Target, a GIY-YIG domain-containing protein from Legionellaceae: MNNKDYWVYILLCENQSYYTGYTDNLERRYRSHLNGTGGCKYTRSFKPLSIAQCWKINNDKLLAMQLEREIKKLSRKQKMAIIAHPENLSIEPQVQPYPPISDLGI

Starting binder, a nanobody (VHH): QVQLQESGGGLVQAGGSLRLSCAASGSISRFFRIGWYRQAPGKEREFVAAIARGGRTDYRDSVKGRFTISRDNAKNTVYLQMNSLKPEDTAVYYCAAAELRNLRFSRYWGQGTQVTVSS

Computed backbone of the complex, before any changes:
């Protein structure tokens, strides 16, 4: 069955930069970034401090890849804006902020 | 306001071909992605094929080698050439276009066109 979730995420790193990636397993991928394993060359040099923002994409790997690519093109200022307003990248229910905004007490 | 209009669906025998068209009401260059999804009765809508602004194409594995997505920027139209059709390809096919404008992601859908593949 092809019903699988994907995540597009932005990390805040030690050098105050933002790293954008996608994955089918957010927890495992974040641990890889923290540990410098799994081909995480950028975050081996500049360790992640936090997940600044994340979006869950239901059942569409290629959309996740394309959204990641569009986010990578954004300037730092533009990335800060979508981090502050993650709902602007939502298309409910398929693409939504993760964890859900309701879980963050907003 | 974006309008997408699909056409080219119909009834075809297994092994046959159809070409779907998706005409956009405006320039398709504004979309980072235009693609095709399909939905069979009782199933979730699923990805079929997409073409990016730069021309890169992607396909669902089950249609690779049989389906080809292309576009004509002058006509603001995206095509899905479907060859070697199988009964499992039977579905309503939807055109979808995505843009990131003013830091807002928007996706627009067409009305859908029925494709029925008989054995």
């Amino acid at each position: 069955m092809n019903n699988k979730d994907y995540w597009v995420y932005i990390l805040l790193c030690e050098n105050q930069s933002y790293y954008t990636g996608y994955t089918d397993n957010l927890e495992r991928r974040y641990r890889s970034h923290l540990n410098g394993t799994g081909g995480c060359k950028y975050t081996r040099s500049f360790k992640p401090l936090s997940i600044a923002q994340c979006w869950k994409i239901n059942n569409d790997k290629l959309l996740a890849m394309q959204l990641e690519r569009e986010i990578k093109k954004l300037s730092r200022k533009q990335k800060m804006a979508i981090i502050a307003h993650p709902e602007n990248l939502s298309i409910e229910p398929q693409v939504q902020p993760y964890p859900p905004i309701s879980d963050l007490g907003i | 306001q974006v309008q997408l209009q699909e056409s080219g669906g119909g009834l075809v025998q297994a092994g046959g071909s159809l070409r779907l068209s998706c005409a956009a009401s405006g320039s398709i260059s504004r979309f980072f992605r235009i693609g095709w999804y399909r939905q069979a009765p009782g199933k979730e809508r699923e990805f079929v094929a997409a073409i990016a602004r730069g021309g890169r194409t992607d396909y669902r594995d089950s249609v690779k080698g049989r389906f080809t997505i292309s576009r004509d920027n002058a006509k603001n139209t995206v095509y899905l050439q479907m060859n070697s059709l199988k009964p499992e390809d039977t579905a309503v096919y939807y055109c979808a276009a995505a843009e990131l404008r003013n830091l807002r992601f928007s996706r627009y859908w067409g009305q859908g066109t029925q494709v029925t593949v008989s054995s």

The site is largely helical. The target offers hydrophobic side chains, including L62, L63, L67, L74, I82, L89, I91 and V95, among polar and charged ones such as D60, Q66, E70, N88 and Q94. Numbering is sequential along each chain and follows no antibody scheme.

All structures and outcomes here are computed predictions, not laboratory measurements. Each mutant is made from, and compared with, the best design so far, called the template.

## Mutant 1

Problem: What does R33W, a bulky aromatic substitution in CDR1, do?

Solution: The mutant is predicted to bind far worse. R33 forms a salt bridge with target D60, lies against L63 and hydrogen-bonds to Q66. With tryptophan, the binder cannot be placed reliably, so no new contacts are available to explain the result.

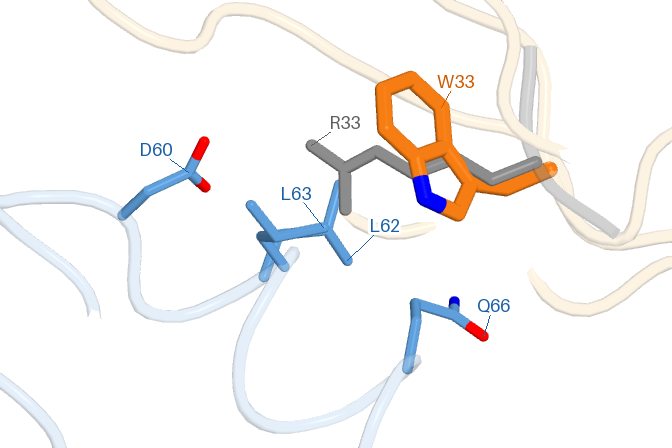
R33W, with the old side chain gray, the new one orange, and target D60, L62, L63 and Q66 blue. These views use one predicted model apiece and draw its polar contacts as dashes; some don't hold up in repeat predictions, and the text doesn't count them.

## Mutant 2

Problem: How does R33Y fare at the same position?

Solution: It is predicted to bind better and becomes the template. Tyrosine gives up the salt bridge and rests against target L62 and Q66. A single ring may fit where tryptophan's larger one does not.

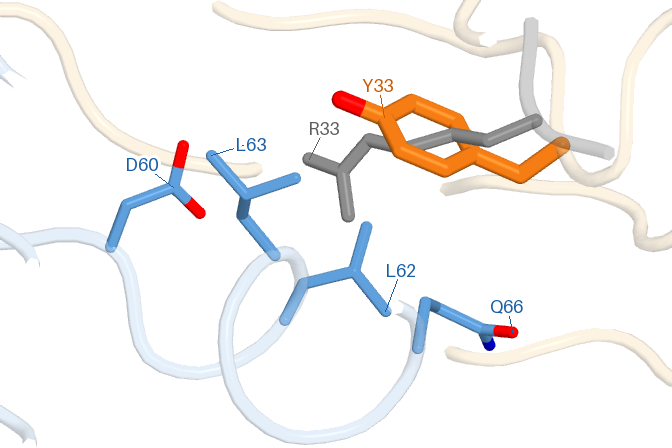
R33Y beside target D60, L62, L63 and Q66.

## Mutant 3

Problem: L100V shortens a CDR3 side chain. What follows?

Solution: The predicted effect is strongly negative. L100 only grazes target E70, L74 and L89, yet with valine, which sits against E70, the binder shifts. Binder F32 leaves target Q66 and E70 for R69, and binder R53 loses a salt bridge to E70. New contacts, from binder Y33 to target M65 and binder Y37 to the target L62 backbone, apparently cannot compensate. Leucine may help set the binder's orientation.

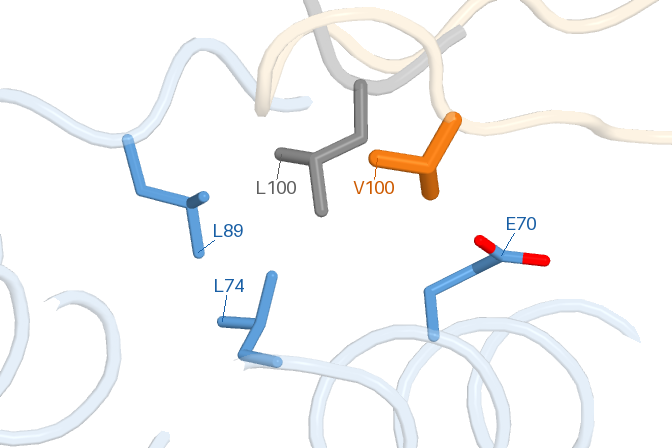
L100V beside target E70, L74 and L89.

## Mutant 4

Problem: R107M removes a charge from CDR3. What is the effect?

Solution: It is computed to be highly favorable and is carried forward. Arginine makes a salt bridge with target D60 and a hydrogen bond to Q94, whereas methionine nestles against L63, I91 and Q94. Binder F47, A52 and L100 also gain contacts with target D60, L62 and E70, respectively. A flexible nonpolar chain probably suits this largely hydrophobic patch better.

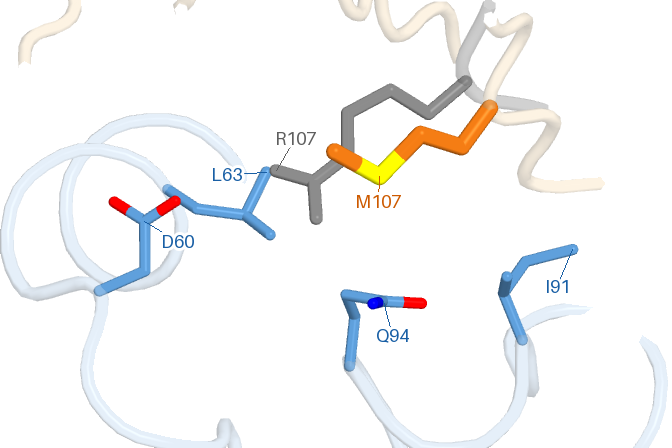
R107M among target D60, L63, I91 and Q94.

## Mutant 5

Problem: What happens with R56I, in CDR2?

Solution: The mutation is predicted to be neutral, so the template remains R33Y/R107M. Arginine lies along target L62 and M65. Isoleucine keeps only L62, suggesting that the M65 contact adds little.

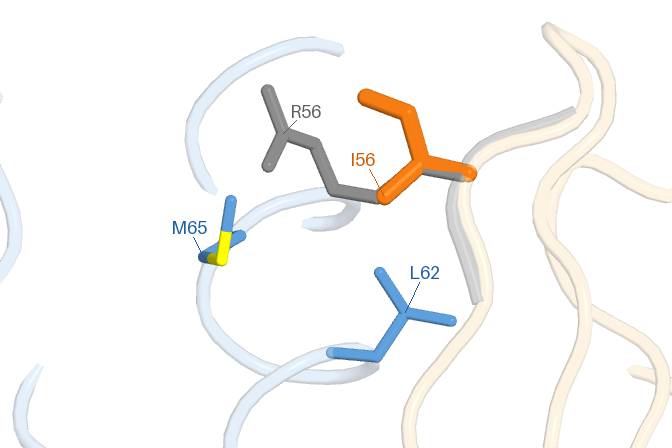
R56I near target L62 and M65.

## Mutant 6

Problem: How does an aromatic ring, R56F, compare with the template?

Solution: Predicted binding is about the same, and arginine stays. Phenylalanine loses target M65 and merely brushes L62, so close packing here appears dispensable.

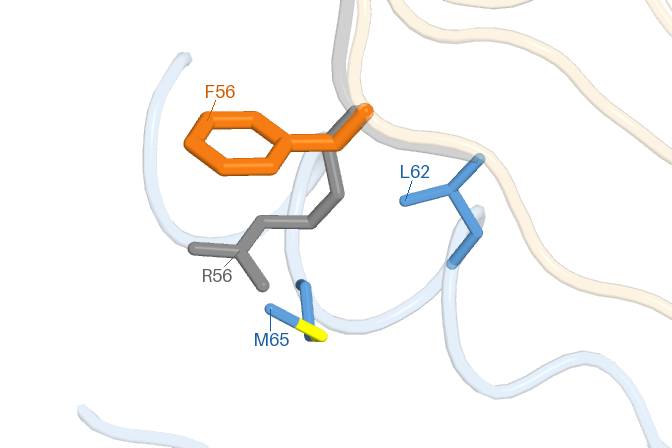
R56F near target L62 and M65.

## Mutant 7

Problem: M107V puts a short, branched residue in CDR3. How does it fare?

Solution: It is expected to hurt. Methionine spans target L63, I91 and Q94, while valine reaches only I91. Hydrophobicity without length seems insufficient.

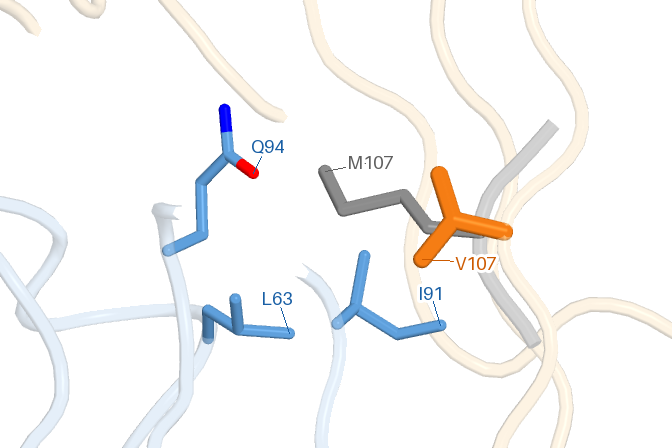
M107V with target L63, I91 and Q94.

## Mutant 8

Problem: What comes of Y33L, which makes this CDR1 residue aliphatic?

Solution: The mutation is predicted to be deleterious. In the current template, Y33 contacts target D60 and L63 and hydrogen-bonds to D60. Leucine touches L62 and L63 but cannot make that bond. Binder A52 also loses target L62, and binder M107 loses target L63 and Q94. Tyrosine's ring and hydroxyl may steady the surrounding interface.

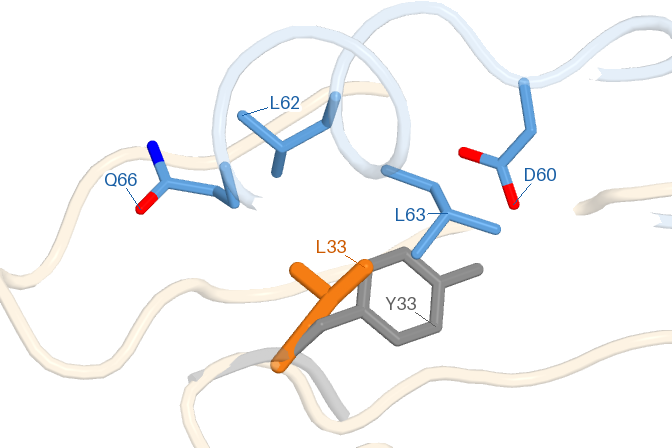
Y33L beside target D60, L62, L63 and Q66.

## Mutant 9

Problem: How does the design respond to R104W in CDR3?

Solution: The predicted effect is negligible, and the template stands. A hydrogen bond to target N88 gives way to packing against the same residue, while binder F105 gains target L67. These changes may roughly cancel.

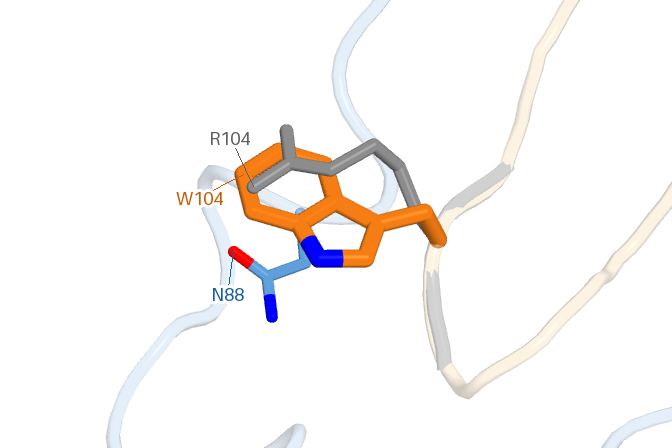
R104W next to target N88.

## Mutant 10

Problem: L103Q makes a CDR3 residue polar. What results?

Solution: It is computed to be neutral and is not adopted. Leucine meets target L74, Q78 and I82, and glutamine retains Q78 and I82. This partly polar surface seems to accept either.

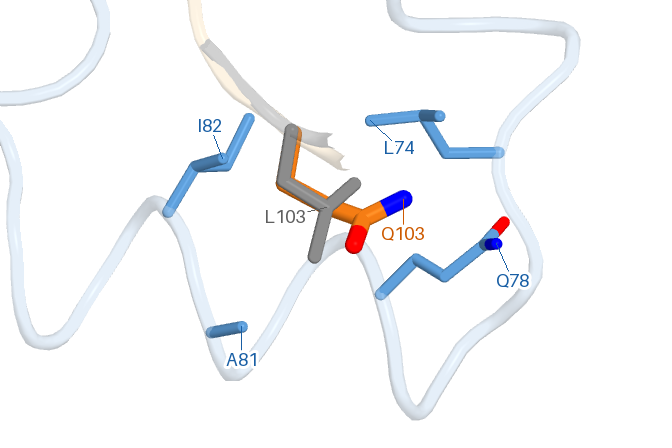
L103Q with target L74, Q78, A81 and I82.

## Mutant 11

Problem: What does D58W, trading a CDR2 acid for a large ring, do?

Solution: The mutant is predicted to bind worse. Aspartate touches target L62, and tryptophan touches K61 as well. The added contact does not explain the decline, though bulk or the loss of negative charge near that lysine could contribute.

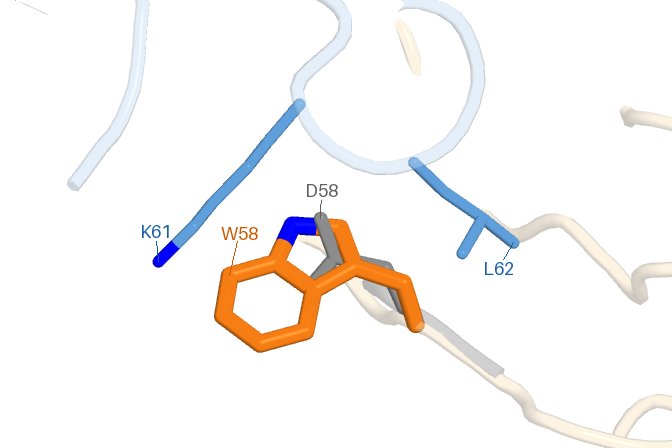
D58W near target K61 and L62.

## Mutant 12

Problem: F105L removes a ring from CDR3. What is the outcome?

Solution: It is expected to help, and the template becomes R33Y/F105L/R107M. Leucine preserves the backbone-to-backbone hydrogen bond with target N88 and the packing against L89, I91 and V95, while exchanging L63 for L67. The smaller side chain may settle more comfortably into this hydrophobic cluster.

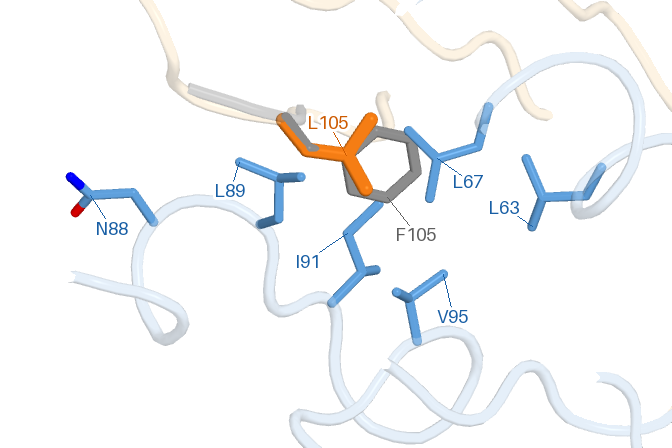
F105L among target L63, L67, N88, L89, I91 and V95.

## Mutant 13

Problem: What is the effect of R53N in CDR2?

Solution: Predicted binding hardly changes, and arginine is retained. R53 forms a salt bridge with target E70 but also sits near the positive K73. Asparagine makes no lasting contact, so an attraction and a repulsion plausibly disappear together.

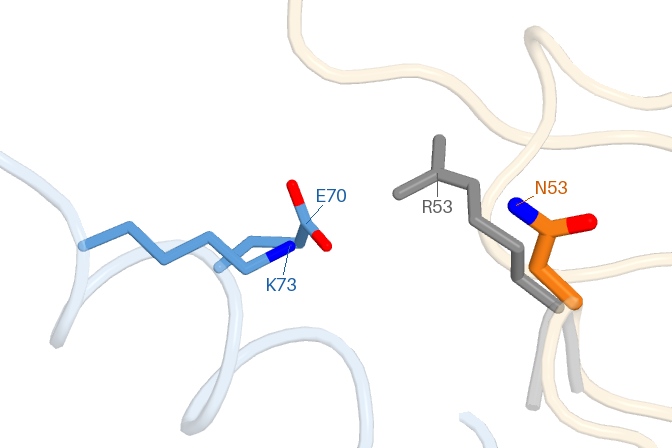
R53N near target E70 and K73.

## Mutant 14

Problem: How does R56I behave now that the template carries L105?

Solution: Again it is predicted to be neutral and is left out. Arginine's contacts with target L62 and M65 dwindle to a glancing touch on L62, further evidence of a tolerant position.

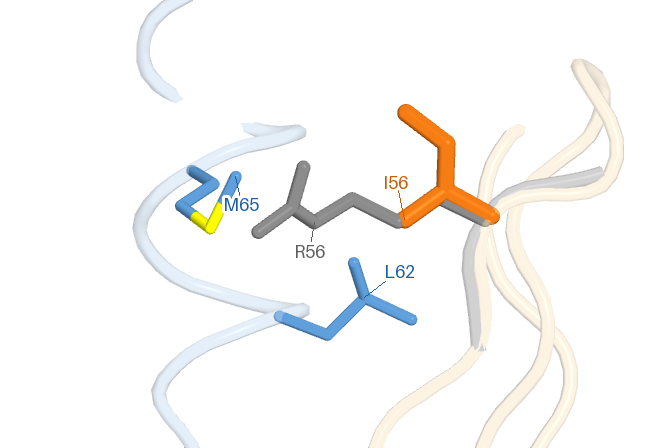
R56I beside target L62 and M65.

## Mutant 15

Problem: What does M107L do in CDR3?

Solution: It is expected neither to help nor to hurt, so methionine stays. Leucine holds target I91 and Q94 but loses L63, and binder W109 loses target Q94. Leucine extends farther than valine, which may be why it suffices.

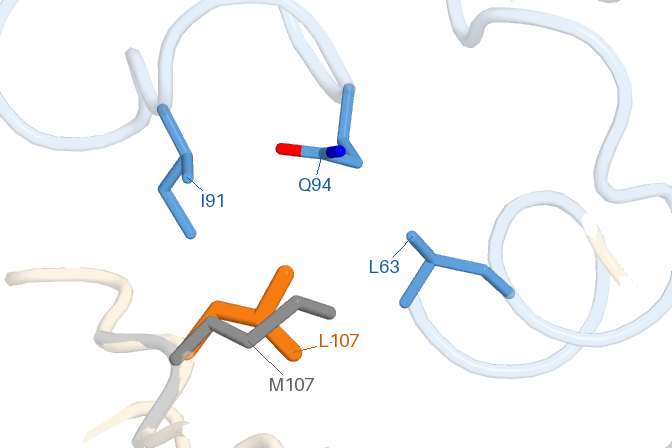
M107L with target L63, I91 and Q94.

## Mutant 16

Problem: I51V trims a CDR2 side chain. What follows?

Solution: The computed outcome is essentially unchanged, as is the template. Both residues only skim target L62, so there is probably little to gain or lose.

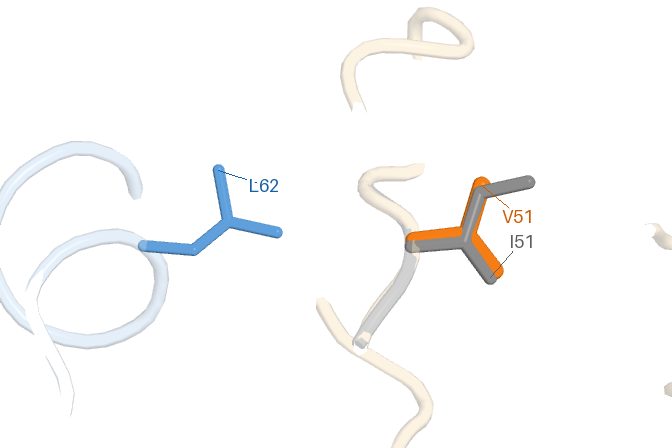
I51V near target L62.

## Mutant 17

Problem: A52L enlarges the neighboring CDR2 residue. How does it fare?

Solution: It is computed to be unfavorable. Alanine and leucine both contact target L62 and Q66, but binder F32, R60 and M107 lose target L67, N2 and L63, respectively. The extra bulk may wedge the surfaces apart.

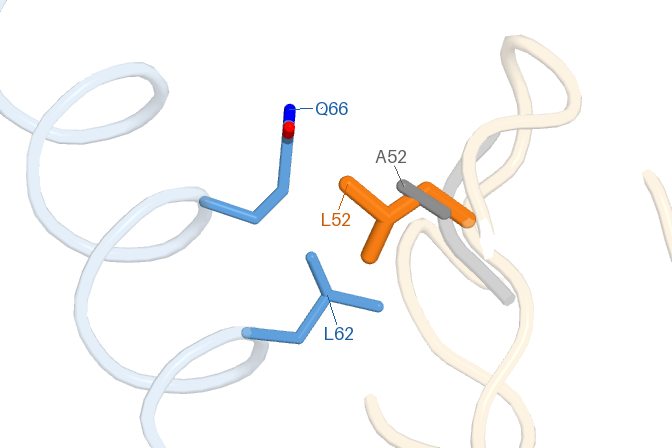
A52L beside target L62 and Q66.

## Mutant 18

Problem: What happens when R104E reverses a CDR3 charge?

Solution: The mutant is predicted to bind about as well and is not kept. The hydrogen bond to target N88 fades to a faint contact, and binder R60 loses target N2. Together with R104W, this suggests that neither the bond nor the positive charge is essential.

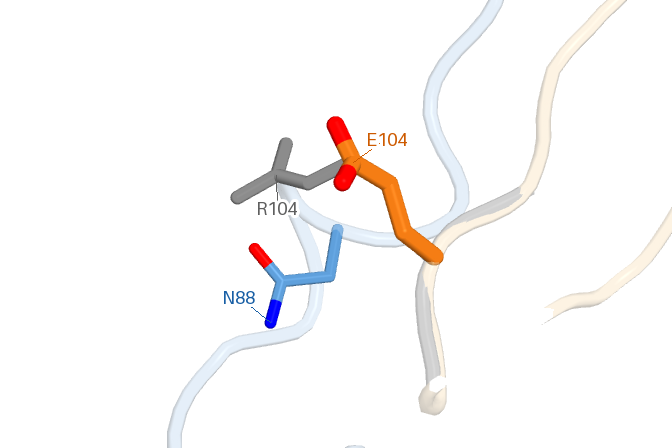
R104E next to target N88.

## What the target wants

The best design, R33Y/F105L/R107M, has a confidently modelled interface and is predicted to bind far better than the start.

Its sequence: QVQLQESGGGLVQAGGSLRLSCAASGSISRFFYIGWYRQAPGKEREFVAAIARGGRTDYRDSVKGRFTISRDNAKNTVYLQMNSLKPEDTAVYYCAAAELRNLRLSMYWGQGTQVTVSS

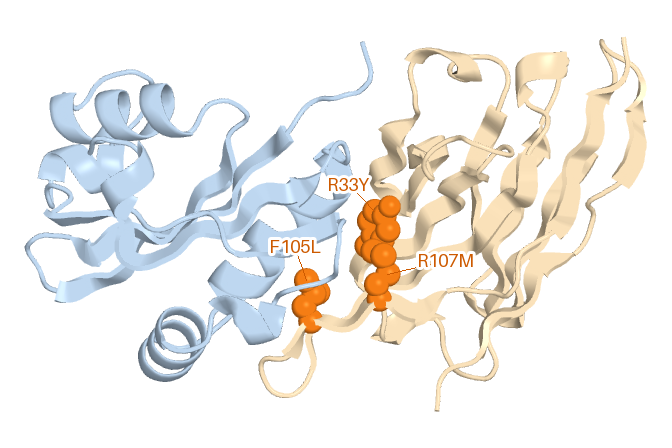
The final complex, with the target pale blue, the binder pale orange and the R33Y/F105L/R107M side chains as orange spheres.

The predictions favor aliphatic CDR3 side chains on the target's hydrophobic surface around L63, L67, L89, I91 and V95. That means leucine at binder position 105, whose backbone bonds to target N88, and methionine or leucine at 107. Leucine at 100 appears to maintain the pose. In CDR1, they favor tyrosine at 33, which combines packing with a hydrogen bond to target D60. Its neighbor F32 lies across a target helix, although no mutant tests it. In CDR2, they favor keeping the small alanine at 52 and aspartate at 58.

Binder positions 51, 53, 56, 103 and 104 tolerate the substitutions tried, without predicted gain. The predictions argue against tryptophan at 33 or 58, leucine at 33 or 52, valine at 100 or 107, and a return to arginine at 33 or 107. Overall, they favor side chains sized to their place in the interface over added bulk.